Designing a minibinder against ferrous iron transport protein A

The starting design is a helical minibinder of 84 residues, and its target is ferrous iron transport protein A from Pseudomonadota.

Target sequence: MTSTRPSTTHRTTLADLPKGARATILGMPESASQMITQHMHRLAELGFLPGEVVRVVALGIPTGDPIAVRLGRATFALRRFEAALIEVEMPPRHGRTS

Starting design: SRLEWLKNELAKLKRLIEGLKEGVSLEEAFEQGEKLFGNMAKDPEFLKAAREAGKTARERFIEFLEYVVEGSKEELEEEEEENQ

A model of the two together, with the target as the first chain:
């Protein structure tokens, strides 16, 4: 039996964000794949760094690929696998918490 | 101002779409795309896929750009509200 609940209900990846969403980049995961690590280094060089705010501007149809994202005053067309490497935190949805 | 930047980007996107529909070369279109997307127009994998797809690449690029125009209009509206 597990007694620990996940505390990261607002965490997801850039690839899972709906059109129009804004999110804050948390970072990218560790990977044993050298190829994936090189992709992550390239994304970091483009500016996808922790603390940066990203917006999904458009999703390609029907696959959701590519994904157009806005990062500051720059726009990038990411493939789904690239966007899936970028961990983000969404702001809370409009809620009924008191 | 970010509002002016967004308006300029939207104008560039619409101009690129018009050129693609009128038959501008894919090479010229990708050069303009580089001015609009920080990672797209000179991506060797994207250029390779586009050459292999031919007519389909032009049509898919137009379709994608039209979605970016729509999303950028929504972003502009939000930015205008924030600057009230």
């Amino acid at each position: 039996m597990t007694s620990t609940r996940p505390s990261t209900t607002h965490r997801t990846t850039l690839a899972d964000l709906p059109k129009g969403a804004r999110a804050t980049i948390l970072g990218m995961p560790e990977s044993a794949s050298q190829m994936i690590t090189q992709h992550m280094h390239r994304l970091a060089e483009l500016g996808f760094l922790p603390g940066e705010v990203v917006r999904v501007v458009a999703l390609g149809i029907p696959t959701g690929d590519p994904i157009a994202v806005r990062l500051g005053r720059a726009t990038f067309a990411l493939r789904r696998f690239e966007a899936a490497l970028i961990e983000v935190e969404m702001p809370p949805r409009h809620g009924r918490t008191s | 101002s970010r509002l002016e930047w967004l308006k300029n980007e939207l104008a560039k996107l619409k101009r690129l779409i018009e050129g693609l529909k009128e038959g501008v070369s894919l090479e010229e279109a990708f050069e303009q795309g580089e001015k609009l997307f920080g990672n797209m127009a000179k991506d060797p994998e994207f250029l390779k896929a586009a050459r292999e797809a031919g007519k389909t690449a032009r049509e898919r690029f137009i379709e994608f750009l039209e979605y970016v125009v729509e999303g950028s209009k929504e972003e502009l509206e939000e930015e205008e509200e924030e600057n009230q």

A binder loop lies along the target strand containing Thr75, Phe76 and Ala77. The binder's fourth helix sets Phe64, Tyr67 and Val68 against nonpolar target residues, while its glutamates pair with the target's Lys19, Arg22, Arg55 and Arg70. From the first helix, Trp5 rests on the target's Arg70 and Arg73. All structures and binding effects here are computed estimates, and none has been tested by experiment.

Round 1. What happens when the binder's fourth helix takes Phe64Ser, Glu75Asp and Glu82Pro? Result: The variant scores far below the starting design. Phe64 covers the target's Pro66, Ala68 and Ala77, and the glutamates pair with its Arg70 and Arg22, but the variant has no reliable placement. Lost nonpolar surface, a shortened acid and a helix-breaking proline could each contribute.

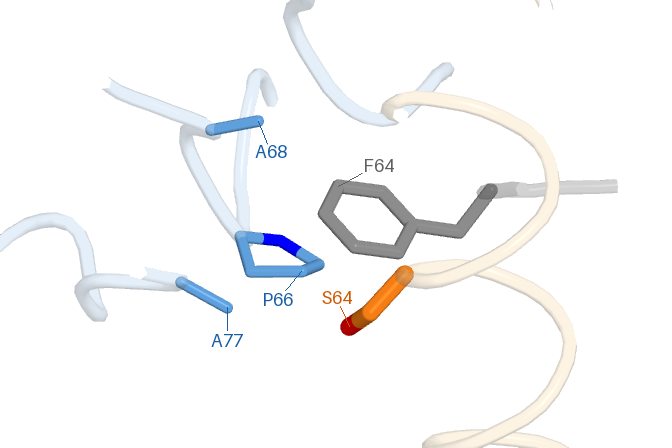
Phe64Ser beside target Pro66, Ala68 and Ala77, with the old side chain gray, the new one orange and target residues blue, as in all close-ups. In every panel, a dashed line is a polar contact in that particular model; the discussion ignores those that don't recur across predictions.

Round 2. How does the binder fare with Leu6Trp, Ser72Asp and Glu75Gln? Result: The set is predicted to be severely damaging. All three original residues meet the target's Arg70: Leu6 faintly, Ser72 by a hydrogen bond and Glu75 by a salt bridge. Neutral glutamine cannot form that bridge, but with no convincing pose, the cause stays uncertain.

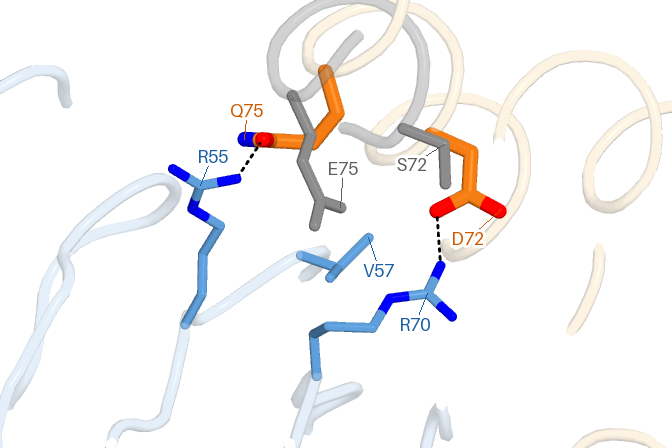
Glu75Gln and Ser72Asp near target Arg55, Val57 and Arg70.

Round 3. What about Glu9Asn alone, in the binder's first helix? Result: It is expected to reduce affinity sharply. Glu9 has no lasting target contact and the variant cannot be placed with confidence, so contacts offer no explanation. Asparagine may suit the helix less well.

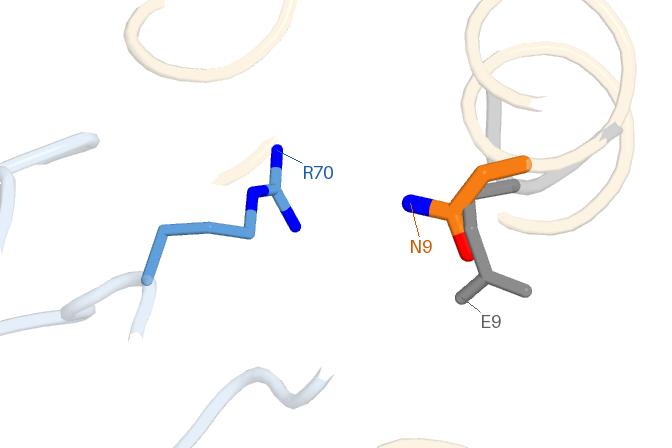
Glu9Asn with target Arg70.

Round 4. Does Glu45Gln, in the binder's third helix, make a difference? Result: It is predicted to be tolerated, without gain, and is not kept. Glu45 only brushes the target's Arg79, so its charge probably matters little. Glutamine makes no steady contact, while neighboring Phe46 picks up the target's Pro66.

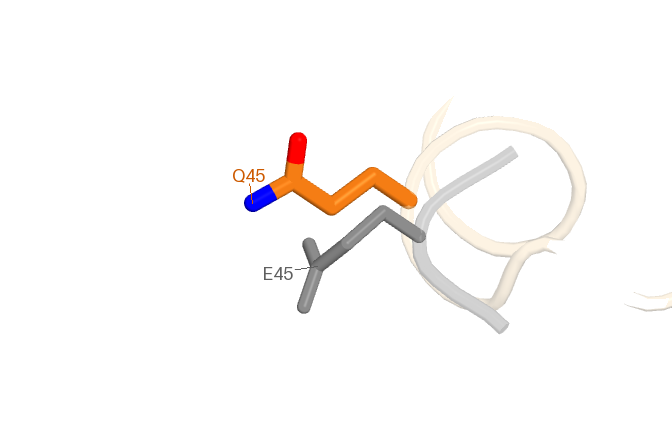
Glu45Gln, with no target residue close enough to draw.

Round 5. What does Asn39Thr do in the binder's loop? Result: It scores above the starting design and becomes the working design. Asparagine packs on the target's Phe76 and hydrogen-bonds to its Ala77 backbone; threonine instead packs against and hydrogen-bonds to the target's Glu82. Binder Trp5 and Lys35 gain target Ala74, and binder Glu9 bonds to target Thr75. This wider resettling may outweigh the losses, which include a salt bridge to target Arg22.

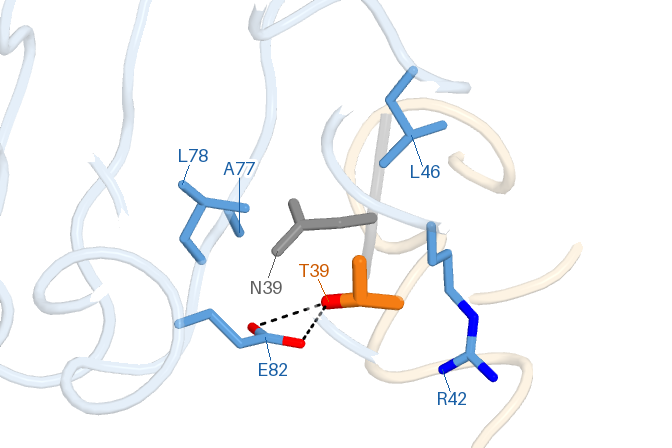
Asn39Thr among target Arg42, Leu46, Ala77, Leu78 and Glu82.

Round 6. Where do Arg2Trp, Asp43Trp and Glu75Asp take the binder? Result: They score far below the working design. Trp2 replaces a like-charge encounter with packing on the target's Arg70 and Arg73, and Asp75 bridges to its Arg55 and Arg70. However, Trp43 forfeits the salt bridge to target Arg79, and the pose shifts. Attractive local contacts need not add up to a better interface.

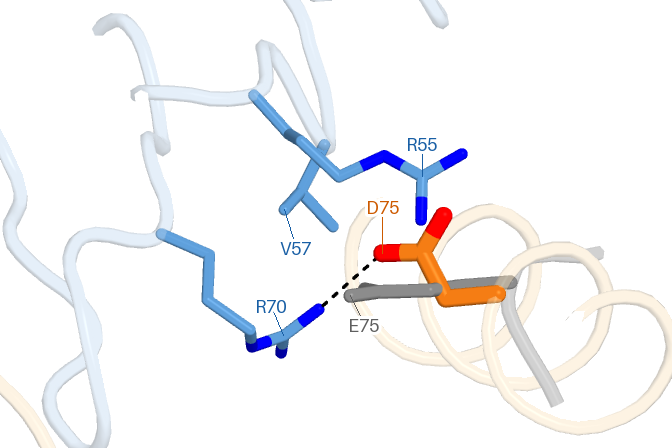
Glu75Asp near target Arg55, Val57 and Arg70.

Round 7. And if the binder takes Asp43Leu, Ser72Glu and Glu75Asp? Result: A large drop in affinity is expected. The original residues engage the target's Arg79 and Arg70, and no dependable pose remains. Leucine cannot pair with Arg79, and the other mutations may upset the geometry around Arg70.

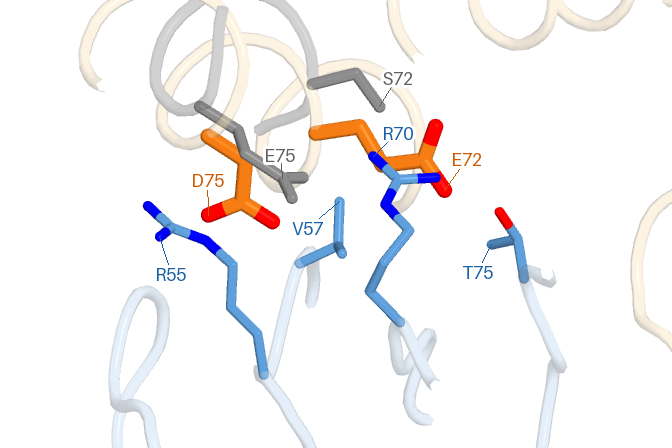
Glu75Asp and Ser72Glu near target Arg55, Val57, Arg70 and Thr75.

Round 8. What follows from Leu10Ile, Leu36Phe and Phe61Trp in the binder? Result: The trio is predicted to be advantageous, and all three join Thr39 in the working design. Position 10 still has no steady target contact. Phe36 preserves leucine's packing on the target's Thr75, Phe76 and Ala77, and its backbone hydrogen bond to Ala77. Trp61 newly reaches target Pro66, and binder Phe64 spreads onto target Leu59 and Gly60. Broader nonpolar coverage plausibly helps, though no mutation can be credited individually.

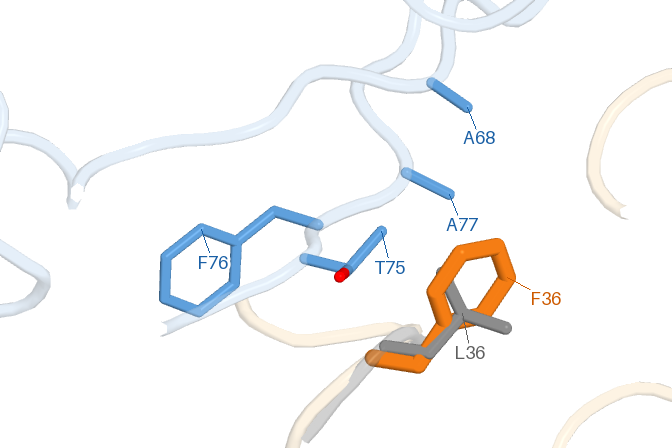
Leu36Phe against target Ala68, Thr75, Phe76 and Ala77.

Round 9. How does Phe36Trp sit in the binder's loop? Result: It is predicted to be strongly damaging. Tryptophan keeps the backbone bond and its contact with target Thr75, but stops packing on target Phe76 and Ala77. The double ring seems to fit this strand poorly.

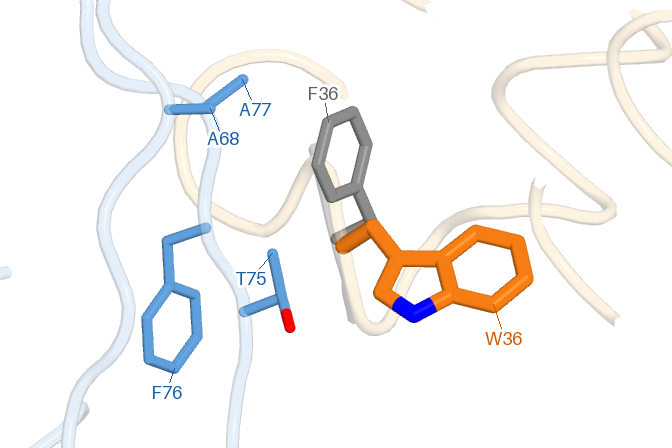
Phe36Trp against target Ala68, Thr75, Phe76 and Ala77.

Round 10. What comes of Thr39Ala, Asp43Glu and Glu75Arg in the binder? Result: The variant scores far below the working design. The original residues bond to the target's Glu82, Arg79, Arg55 and Arg70, and the variant finds no trustworthy pose. Arg75 would put positive charge beside the last two, a likely but unproven culprit.

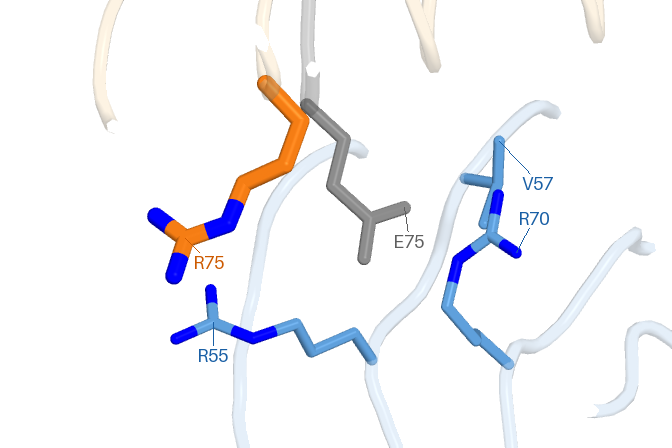
Glu75Arg near target Arg55, Val57 and Arg70.

Round 11. How do Phe36Tyr, Gly38Val and Phe46Leu affect the binder? Result: They are expected to reduce affinity greatly. Like tryptophan, Tyr36 keeps the backbone bond but loses packing on target Phe76 and Ala77. Positions 38 and 46 give up faint contacts with target Leu46 and Arg79, respectively. Valine may also restrict a loop that glycine leaves flexible, so tyrosine's share is unclear.

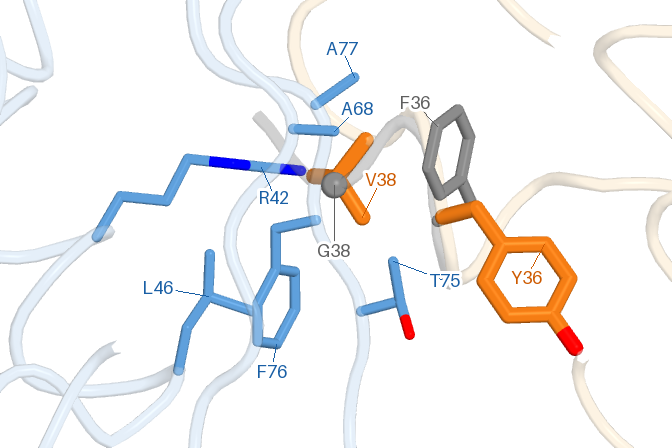
Phe36Tyr and Gly38Val with target Arg42, Leu46, Thr75, Phe76 and Ala77.

Round 12. What if the binder carries Phe46Asp, Phe64Trp and Glu75Trp? Result: The combination is predicted to be highly damaging. Phe46 hardly meets the target, but Phe64 lies across its Ala58 to Gly60 and Pro66 to Ala68, and Glu75 pairs with its Arg55 and Arg70. No credible pose emerges; added bulk and disturbed charges are possible reasons.

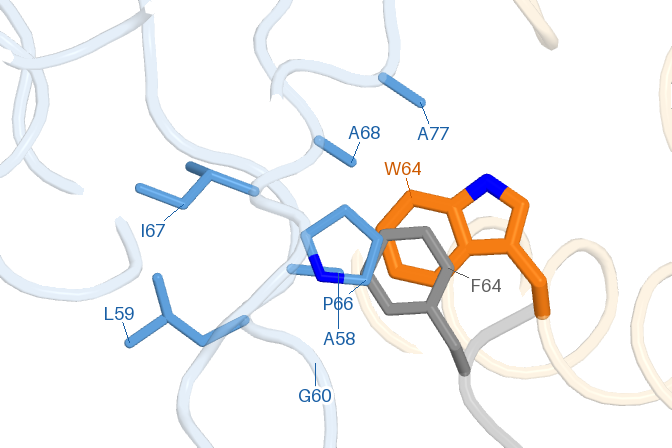
Phe64Trp beside target Ala58 to Gly60, Pro66 to Ala68, and Ala77.

Round 13. What does Thr39Ile change in the binder's loop? Result: It scores level with the working design, so threonine stays. Isoleucine trades the hydrogen bond to target Glu82 for packing on target Arg42, Leu43, Leu46 and Glu82. Nonpolar contact from a similarly branched side chain apparently compensates for the bond.

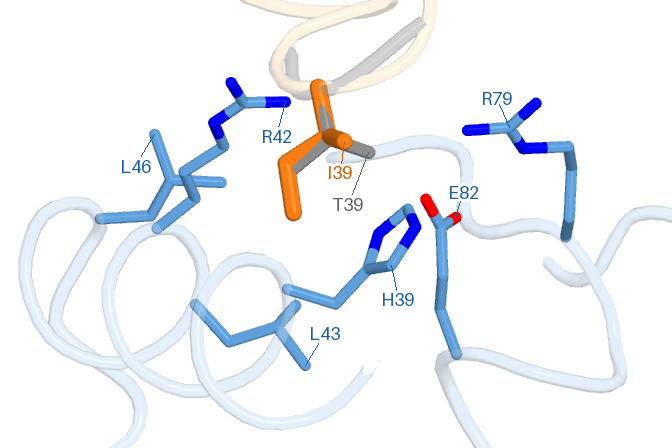
Thr39Ile among target His39, Arg42, Leu43, Leu46, Arg79 and Glu82.

Round 14. Does Lys35Gln, in the same binder loop, matter? Result: It is expected to leave affinity about unchanged and is not adopted. Lysine only grazes the target from Arg73 to Phe76, and glutamine does much the same without Arg73. The charge appears dispensable.

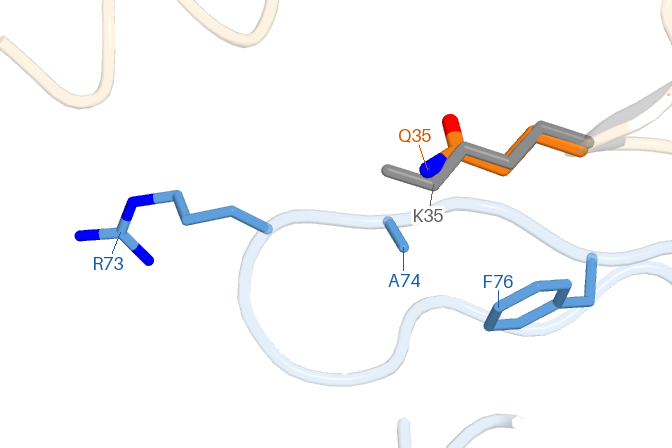
Lys35Gln near target Arg73, Ala74 and Phe76.

Round 15. How does the binder respond to Phe36His? Result: Affinity is expected to fall steeply. Histidine packs on target Ala74, Thr75 and Phe76, but loses both the packing and the backbone bond at Ala77. Binder Thr39 also releases target Glu82, and binder Trp61 leaves target Pro66. A smaller, polar ring seems unable to hold the loop in place.

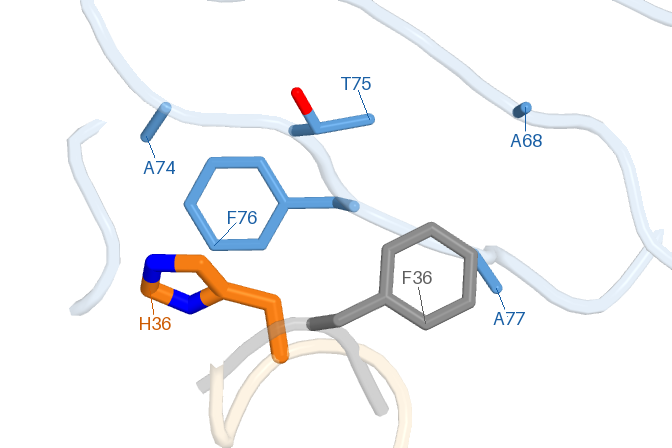
Phe36His beside target Ala68 and Ala74 to Ala77.

Round 16. What is the effect of Val68Thr in the binder's fourth helix? Result: It is predicted to be tolerated, with no advantage, so valine remains. Valine packs on target Ala58 and Ala68, threonine only on the latter, while binder Phe64 gains target Ala77. Their similar shapes may explain the even trade.

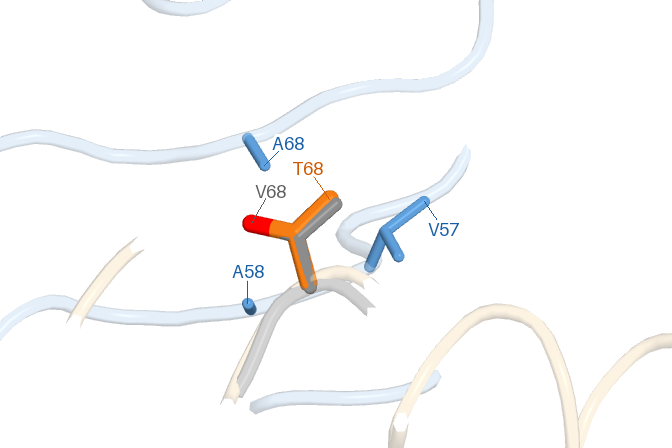
Val68Thr near target Val57, Ala58 and Ala68.

Round 17. Where do Asp43Ala, Phe64Leu and Glu74Gln leave the binder? Result: They score far below the working design. Ala43 and Gln74 cannot sustain the salt bridges to target Arg79 and Lys19, and Leu64 retains only target Pro66 from phenylalanine's broad footprint. Any of these losses could matter.

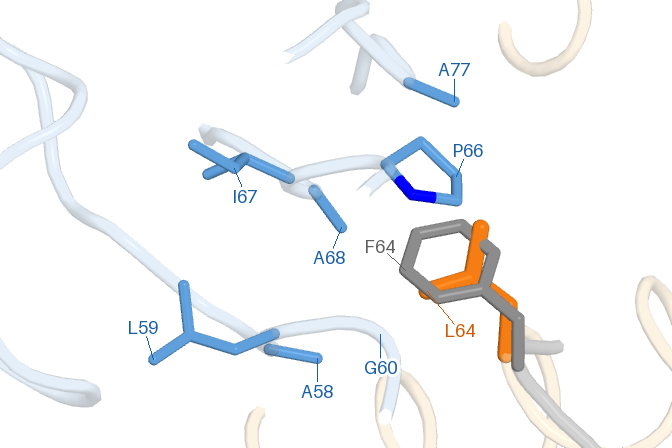
Phe64Leu beside target Ala58 to Gly60, Pro66 to Ala68, and Ala77.

Round 18. What does Phe64Gln do to the binder on its own? Result: It is expected to reduce affinity. Glutamine, like leucine, packs only on target Pro66, leaving the rest of phenylalanine's patch. With this position isolated, the drop suggests that a broad nonpolar ring suits a surface of small and hydrophobic residues.

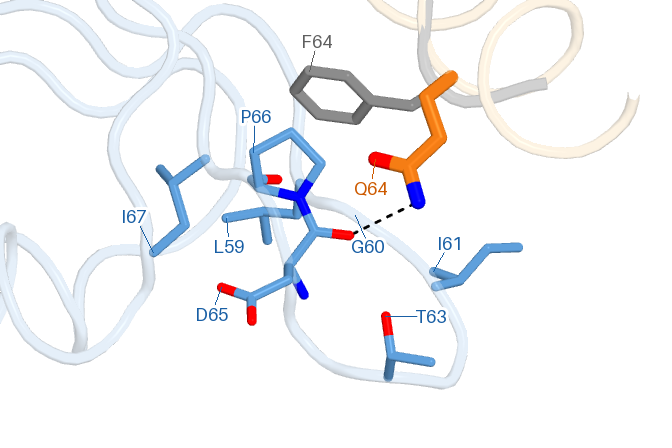
Phe64Gln near target Leu59, Gly60, Ile61, Pro66 and Ile67.

Round 19. How do Phe36Ile, Phe64Tyr and Glu78Ser work out for the binder? Result: They are predicted to be very damaging. Ile36 adds a backbone bond to target Thr75 but loses packing on target Phe76 and Ala77. Tyr64 covers only target Pro66, Ala68 and Ala77, and Ser78 gives up the salt bridges to target Arg22 and Arg55. The pose shifts, and the blame cannot be apportioned.

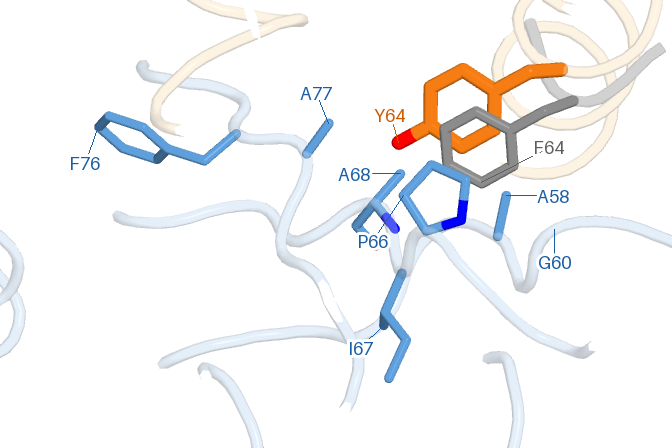
Phe64Tyr near target Ala58, Gly60, Pro66, Ala68 and Ala77.

The best design overall is that of round 8, carrying Leu10Ile, Leu36Phe, Asn39Thr and Phe61Trp. It scores far above the start, with a confidently predicted interface.

Final design: SRLEWLKNEIAKLKRLIEGLKEGVSLEEAFEQGEKFFGTMAKDPEFLKAAREAGKTARERWIEFLEYVVEGSKEELEEEEEENQ

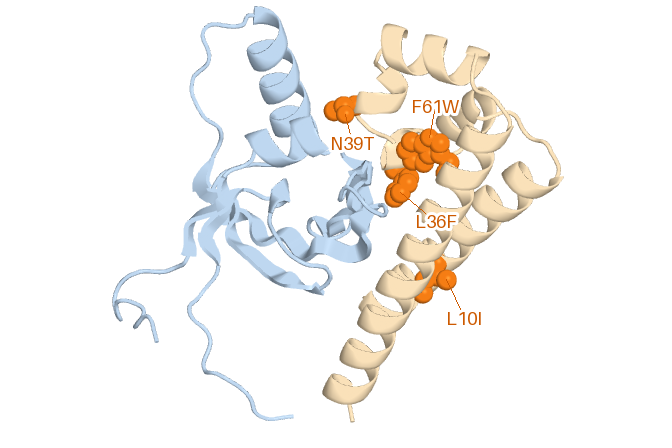
The final complex, with the target pale blue, the binder pale orange and side chains that differ from the start as orange spheres.

What does this target want from a binder? The predictions favor two nonpolar anchors: Phe36 along the target's Thr75 to Ala77, with a backbone hydrogen bond, and Phe64 over the patch around its Pro66, accompanied by Trp61. Binder position 39 does equally well with threonine or isoleucine, and position 68 with valine or threonine.

Around these anchors, the favored designs keep binder Asp43, Glu74, Glu75 and Glu78 facing the target's Arg79, Lys19, Arg70, Arg55 and Arg22, with binder Ser72 bonded to Arg70. These residues change only in combinations, so their individual worth is uncertain. Glutamine is tolerated at the binder's peripheral positions 35 and 45. The predictions argue against tryptophan or histidine at 36, glutamine at 64, asparagine at 9, and combinations that disturb the acids facing this positively charged surface.